The target was a MIP18 family-like domain-containing protein from the Bacteroidota/Chlorobiota group.

Target sequence: MERDFLRDGREADDLSELEDGMVQVMRTIYDPEIPVPIWDLGLIYGWTIEDAPEADGKDVTVKMTLTAPNCPAAETLPAEVEQGVNALEGVAHAKIDLVFVPSYSMEMLSDEARLTLGFM

Starting minibinder: DEDEELIIEILKLLKDALNGGREKSRKLFRLLVRIYIRNGFDDEFVKKVEKYVRKEYGKESEKLERFLRFYFRMAKLYVEEESR

Here is the predicted structure of the unmutated complex.
């Protein structure tokens, strides 16, 4: 299973139970300096979920970015996401694919985040 | 000193914006957009703002500086996208 939130949007209607759990984790994780969850900040570009070949459960790869390429959060946010997803029931292994293409922009923000940050 | 007045206004808004104040966040963003349109964010201005933040907030300043840098980036992107 693959999700591309840049192309298809972040609709919740058809998320699996595992995917709902992943979103809940991402709603609890904050950039160190920005007072909104990384989910609403738009840092999660997508993911892949596959059956683990050597264990019960799923192998999850989360594609994510940072608000800037040289952000100090580069050492902490991917680890927090990895740990949070890896702790979910049914996940065998989680890893992060940190990407910078496309570049982070204001278009990635949810409407709620835009209101909270004063961009609207 | 016009720069000093702008920097003082940024400082007044900054801590409340970090704490989730929507009105103060909007005022901060709009101020930064106006500054960018007039003069951009040259390195000397940014370093001067950061120096004032360090002086005013001491140990808290690192978080406030990172938050402010995010707003500088967003204001710049906003203006550049509107000028296309």
């Amino acid at each position: 299973m693959e999700r591309d939130f840049l192309r298809d949007g972040r609709e919740a209607d058809d998320l699996s139970e595992l995917e709902d759990g992943m979103v809940q984790v991402m709603r609890t994780i904050y950039d160190p300096e920005i007072p909104v969850p990384i989910w609403d900040l738009g840092l999660i570009y997508g993911w892949t979920i596959e059956d683990a070949p050597e264990a019960d459960g799923k192998d999850v790869t989360v594609k994510m970015t940072l608000t800037a390429p040289n952000c100090p959060a580069a050492e902490t946010l991917p680890a927090e996401v990895e740990q949070g997803v890896n702790a979910l029931e049914g996940v065998a292994h989680a890893k992060i694919d940190l990407v910078f293409v496309p570049s982070y922009s204001m278009e990635m923000l949810s409407d709620e985040a835009r209101l909270t940050l004063g961009f609207m | 000193d016009e720069d000093e007045e702008l920097i003082i206004e940024i400082l007044k808004l900054l801590k409340d914006a970090l704490n989730g104040g929507r009105e103060k966040s909007r005022k901060l963003f709009r101020l930064l957009v106006r500054i960018y349109i007039r003069n951009g964010f040259d390195d000397e201005f940014v370093k001067k703002v950061e120096k004032y933040v360090r002086k005013e907030y001491g140990k808290e300043s690192e978080k406030l500086e990172r938050f402010l840098r995010f707003y500088f980036r967003m204001a710049k992107l906003y203006v550049e996208e509107e000028s296309r």

All structures and binding outcomes here were computed, not measured.

The first trial, F70E+Y71H, was predicted to diminish binding sharply. On the binder's fourth helix, F70 had nestled against target I34, T67, L117 and F119, while Y71 touched the latter two and hydrogen-bonded to the L117 backbone. The variant could not be placed reliably, probably because charged and polar side chains suited this greasy patch poorly.

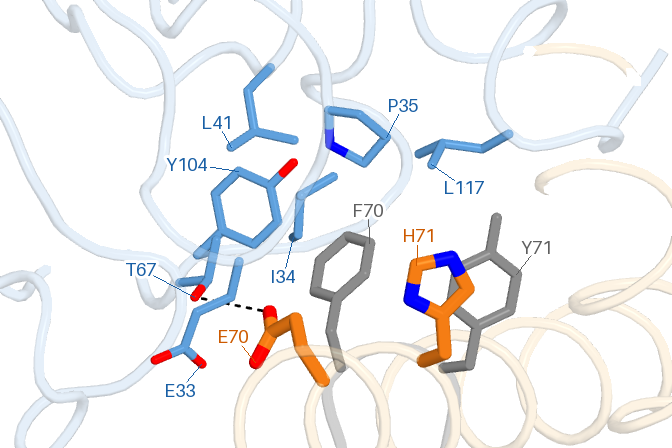
F70E+Y71H is shown with old side chains in gray, new ones in orange and target residues, including I34, T67 and L117, in blue. Only one of the repeated predictions is pictured each time, with dashes for its possible hydrogen bonds; only those that persist from model to model count as bonds in the text.

With R26F+M74K, predicted binding was greatly reduced. Binder R26, on helix 2, had only grazed target G118 and M120, whereas M74, on helix 4, lay against target Y104, M106 and F119. No dependable complex emerged. Putting a lysine charge among those hydrophobic groups was the likelier problem, though neither swap was tested alone.

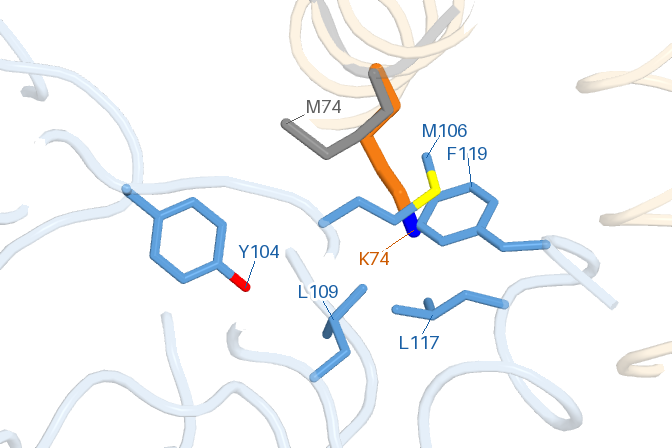
M74K is overlaid on the earlier design's pose, near target Y104, M106 and F119.

R66K+F70M also brought a steep fall in predicted binding. On helix 4, binder R66 had formed a salt bridge with target E33 and touched P72. Lysine kept the charge and methionine stayed hydrophobic, yet the binder's placement became uncertain, suggesting that side-chain shape mattered too.

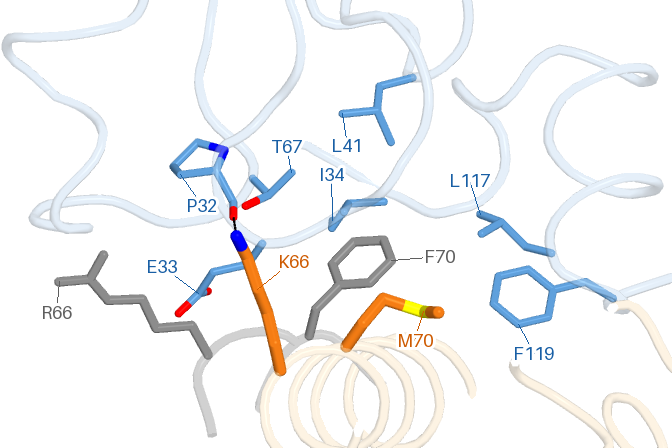
R66K+F70M appears with target E33, I34, L117 and F119.

Next came A17V+R66K, which was predicted to diminish binding severely. Binder A17, on helix 1, had merely brushed target P35. Branched valine may have crowded the binder's helices, or lysine may have held target E33 less well than arginine. Without a trustworthy bound structure, the cause stayed open.

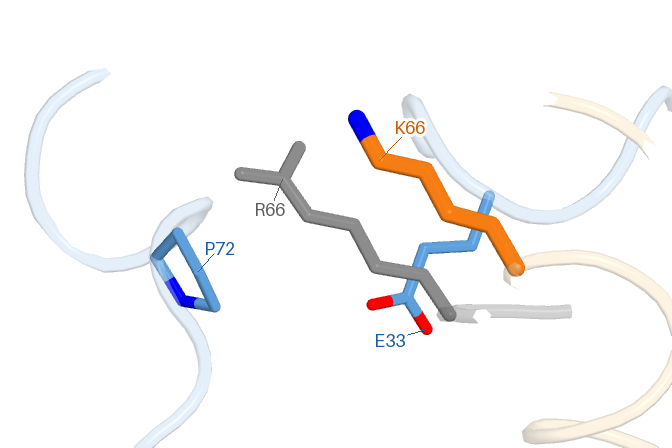
R66K is shown beside target E33 and P72.

Predicted binding was heavily reduced by F29M+R66E. On helix 2, the ring of binder F29 had rested against target M106 and F119. The pair removed that flat surface and put a negative charge where it could repel target E33. Either change might explain why no clear binding arrangement was found.

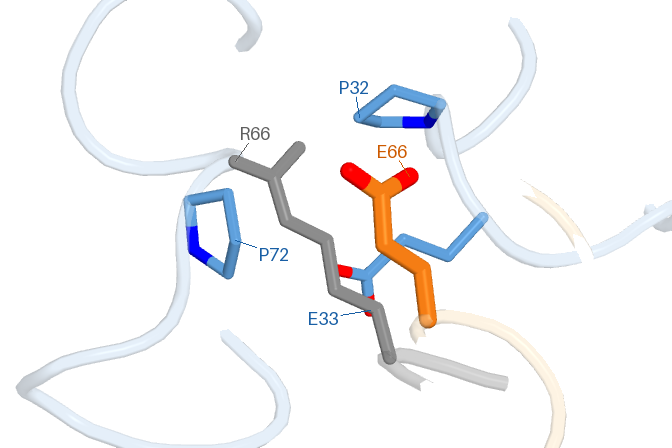
R66E is drawn with target P32, E33 and P72.

D3M+K47R left predicted binding essentially unchanged. These binder positions, on helices 1 and 3, made no consistent contact with the target before or after, so the interface presumably had little to gain or lose. The swaps were not kept.

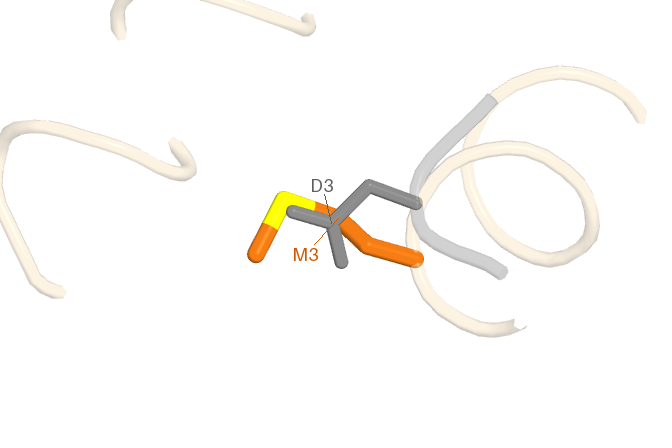
D3M is shown with no target residue close enough to draw.

The R66L+F67K trial reduced predicted binding by a wide margin. Leucine could not reproduce the salt bridge to target E33, and next door on helix 4, lysine replaced a ring that had leaned on target P35. Disturbing both a charged and a nonpolar contact plausibly explained the lack of a well-defined complex.

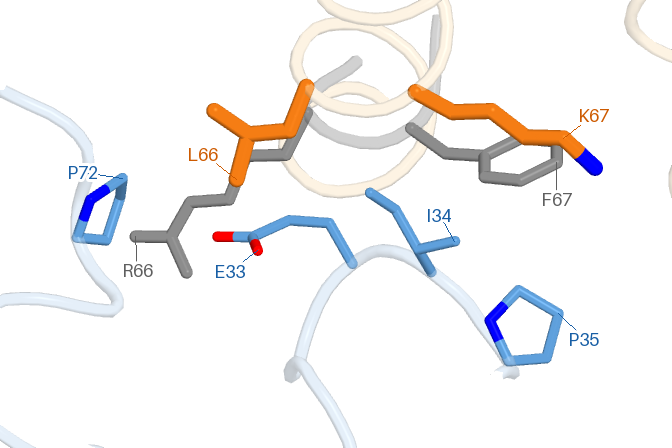
R66L+F67K appears alongside target E33, I34, P35 and P72.

After K48R, predicted binding was about the same. Neither side chain at this helix 3 position engaged the target steadily. Elsewhere, binder L77 picked up target S105 while binder F67 let go of target P35, with no evident net benefit. The starting design remained the parent sequence.

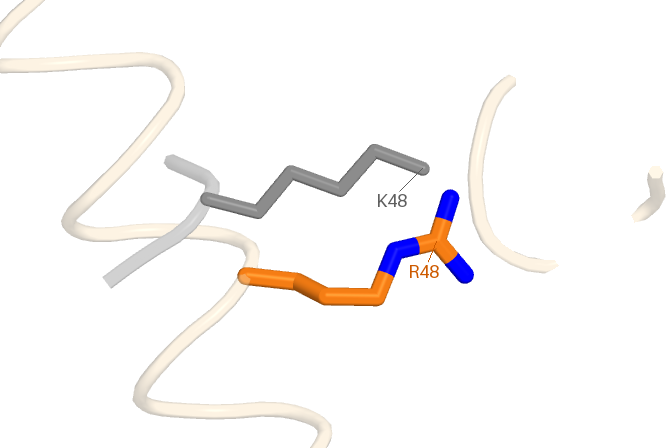
K48R is pictured without any nearby target residue.

R66Y alone also left predicted binding roughly unchanged, and was not adopted. Tyrosine gave up the salt bridge but still lay against target E33 and P72 and reached C71, while binder F67 gained target I34. The salt bridge thus seemed dispensable when a broad side chain supplied other contacts.

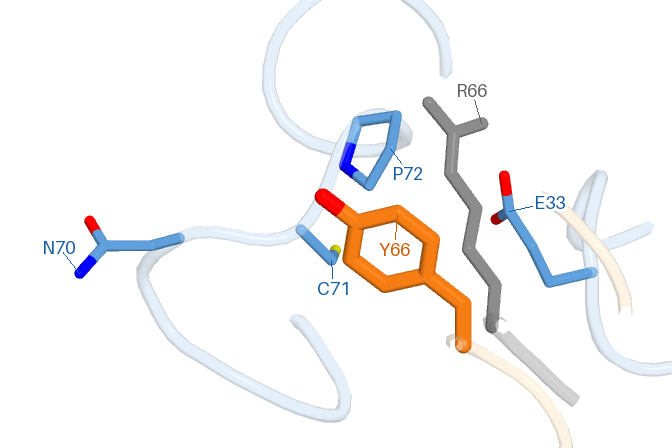
R66Y is shown with target E33, N70, C71 and P72.

K63Y was predicted to diminish binding. Binder K63, on helix 4, had sat against target E33, and with tyrosine the complex was no longer modelled with confidence. Losing a positive charge beside that acidic residue may have contributed.

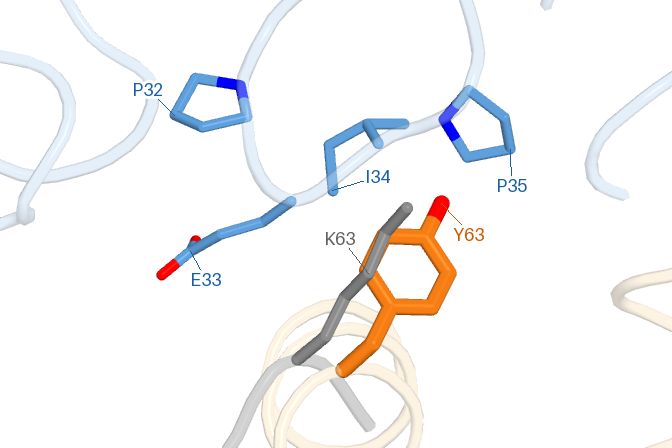
K63Y is drawn near target P32, E33, I34 and P35.

F29W was predicted to boost binding. The larger ring on helix 2 kept the contacts with target M106 and F119 and extended to G118. Binder S25 also gained a hydrogen bond to the target's T116 backbone, and binder F67 met target I34. Tryptophan apparently covered this hydrophobic surface more fully, and the variant became the parent sequence.

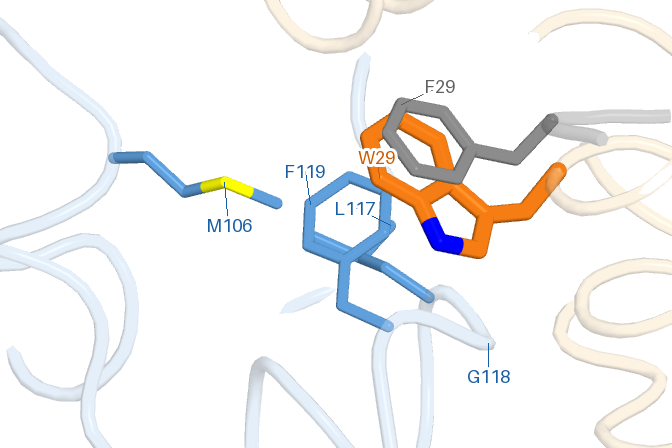
F29W appears with target M106, L117, G118 and F119.

On that background, L18R+K63W made no appreciable difference to predicted binding. On helix 1, binder L18 had only skimmed target E33 and P35, whereas arginine hydrogen-bonded to the E33 backbone. Meanwhile, binder W63 lost lysine's contact with that same residue. The gain may have offset the loss, and neither swap was retained.

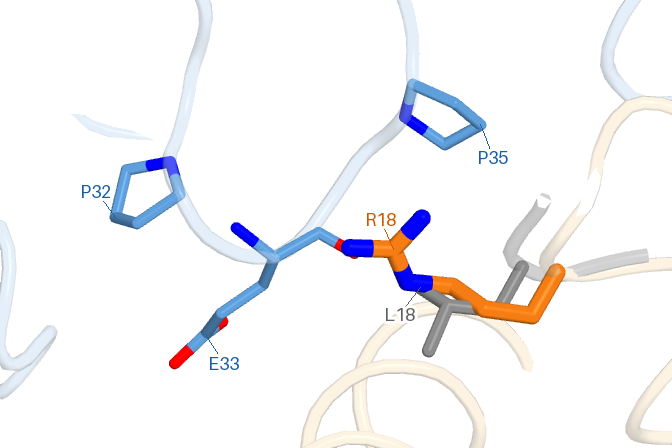
L18R is shown beside target P32, E33 and P35.

Predicted binding was effectively unchanged by K59G. This binder loop position had no lasting target contact as either lysine or glycine, which probably explained why the side chain was expendable. The parent sequence stayed as it was.

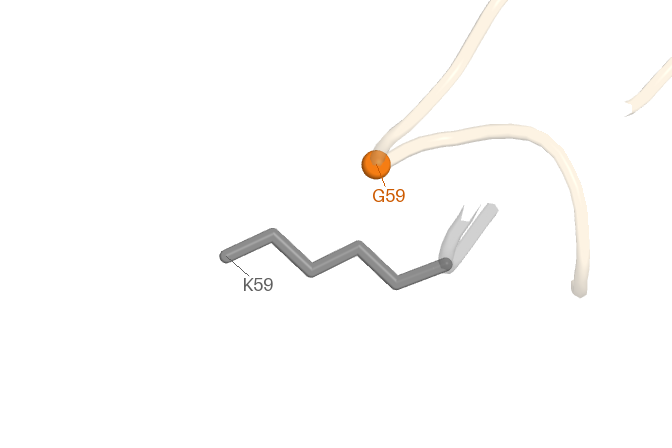
K59G is shown with no target residue in drawing range.

With S25A+L77E, predicted binding was greatly improved. On helix 2, alanine surrendered serine's hydrogen bond to target T116 but stayed against L117. On helix 4, binder L77 had lacked a steady partner, whereas glutamate touched target S105 and M106 and hydrogen-bonded to the M106 backbone. Binder F67 also reached target L117. The new polar anchor and alanine's preference for helices could both have helped, and the two swaps entered the parent sequence together.

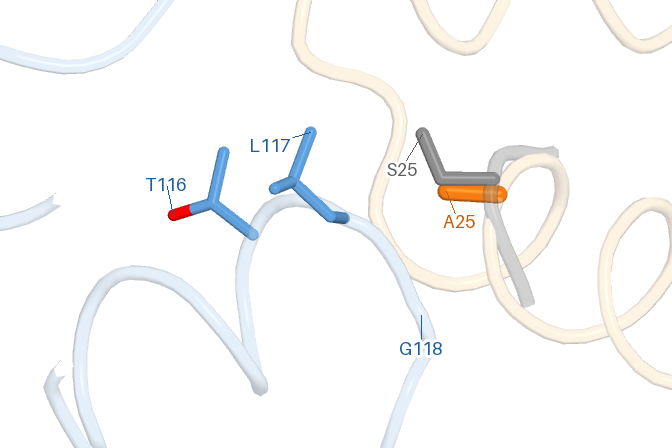
S25A is drawn with target T116, L117 and G118.

R22F+R66K reduced predicted binding and was set aside. On helix 2, binder R22 had made a salt bridge to target E112, touched L115 and T116, and hydrogen-bonded to T116. Phenylalanine preserved only the L115 contact, and binder F67 lost target L117. Binder K66 still met target E33 and P72, even forming a salt bridge that R66 lacked in this parent sequence. The contacts therefore pointed toward R22F, although R66K had also featured in earlier setbacks.

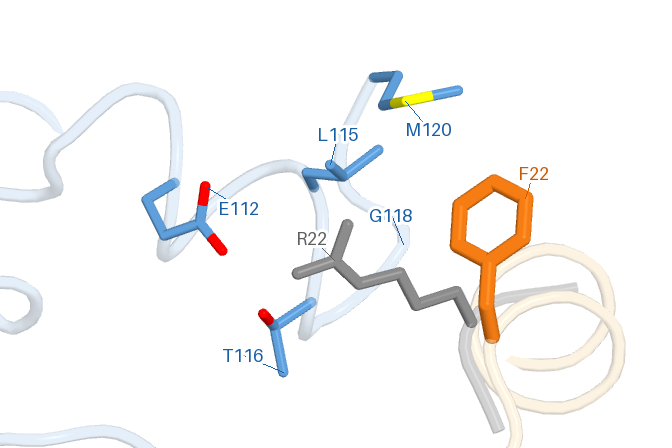
R22F appears near target E112, L115 and T116.

L18Q+Y71L was predicted to boost binding, and both swaps were kept. At binder position 18, glutamine traded leucine's contact with target P35 for a hydrogen bond to the E33 backbone. Binder L71 lost tyrosine's hydrogen bond to target L117 but remained against target F119, which binder F70 no longer touched. The new bond may have outweighed those losses, or leucine may have fitted better; the contacts alone did not settle it.

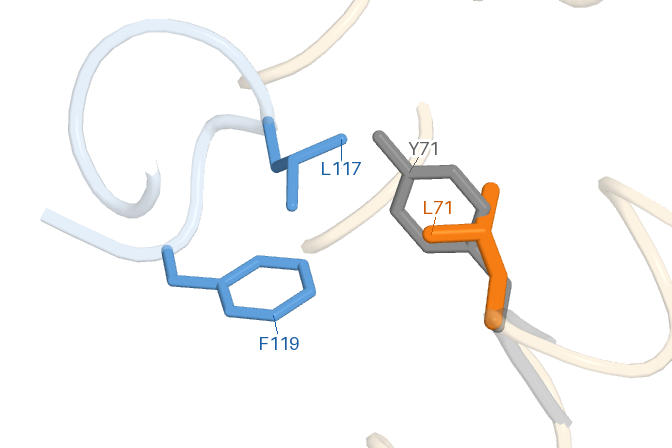
Y71L is shown next to target L117 and F119.

The best design overall carried L18Q+S25A+F29W+Y71L+L77E. Its interface was modelled with confidence, and its predicted binding was greatly improved over the start.

Final minibinder: DEDEELIIEILKLLKDAQNGGREKARKLWRLLVRIYIRNGFDDEFVKKVEKYVRKEYGKESEKLERFLRFLFRMAKEYVEEESR

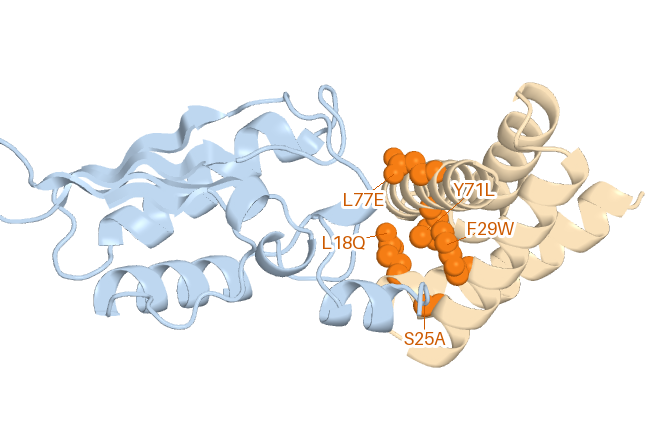
The whole final complex shows the target in pale blue, the binder in pale orange and side chains that differ from the start as orange spheres.

For this target, the predictions favored a hydrophobic face built from binder helices 2 and 4. Binder W29, L71, M74 and Y78 covered the patch around target M106 and F119, while binder A25, F67 and F70 together covered target I34, P35 and L117. A large aromatic at binder position 29 had the cleanest support, since tryptophan helped on its own. Paired swaps suggested keeping phenylalanines at 67 and 70, methionine at 74 and a small residue at 25, while leucine sufficed at 71.

Around that face, the predictions favored polar side chains able to reach the target's backbone: binder Q18 to target E33, binder E77 to target M106, and binder R73 to target T67 and Y104. Arginine looked worth keeping at binder position 22, opposite target E112 and T116, as did lysine at binder position 63, though its loss was tolerated alongside L18R. Binder position 66 accepted arginine or tyrosine, while every pair placing lysine, glutamate or leucine there fared worse.

The main thing to avoid appeared to be charge within the hydrophobic face, at binder positions 67, 70 or 74, although each was tested only with a second swap. Changes away from the interface, at binder positions 3, 47, 48 and 59, offered no predicted gain.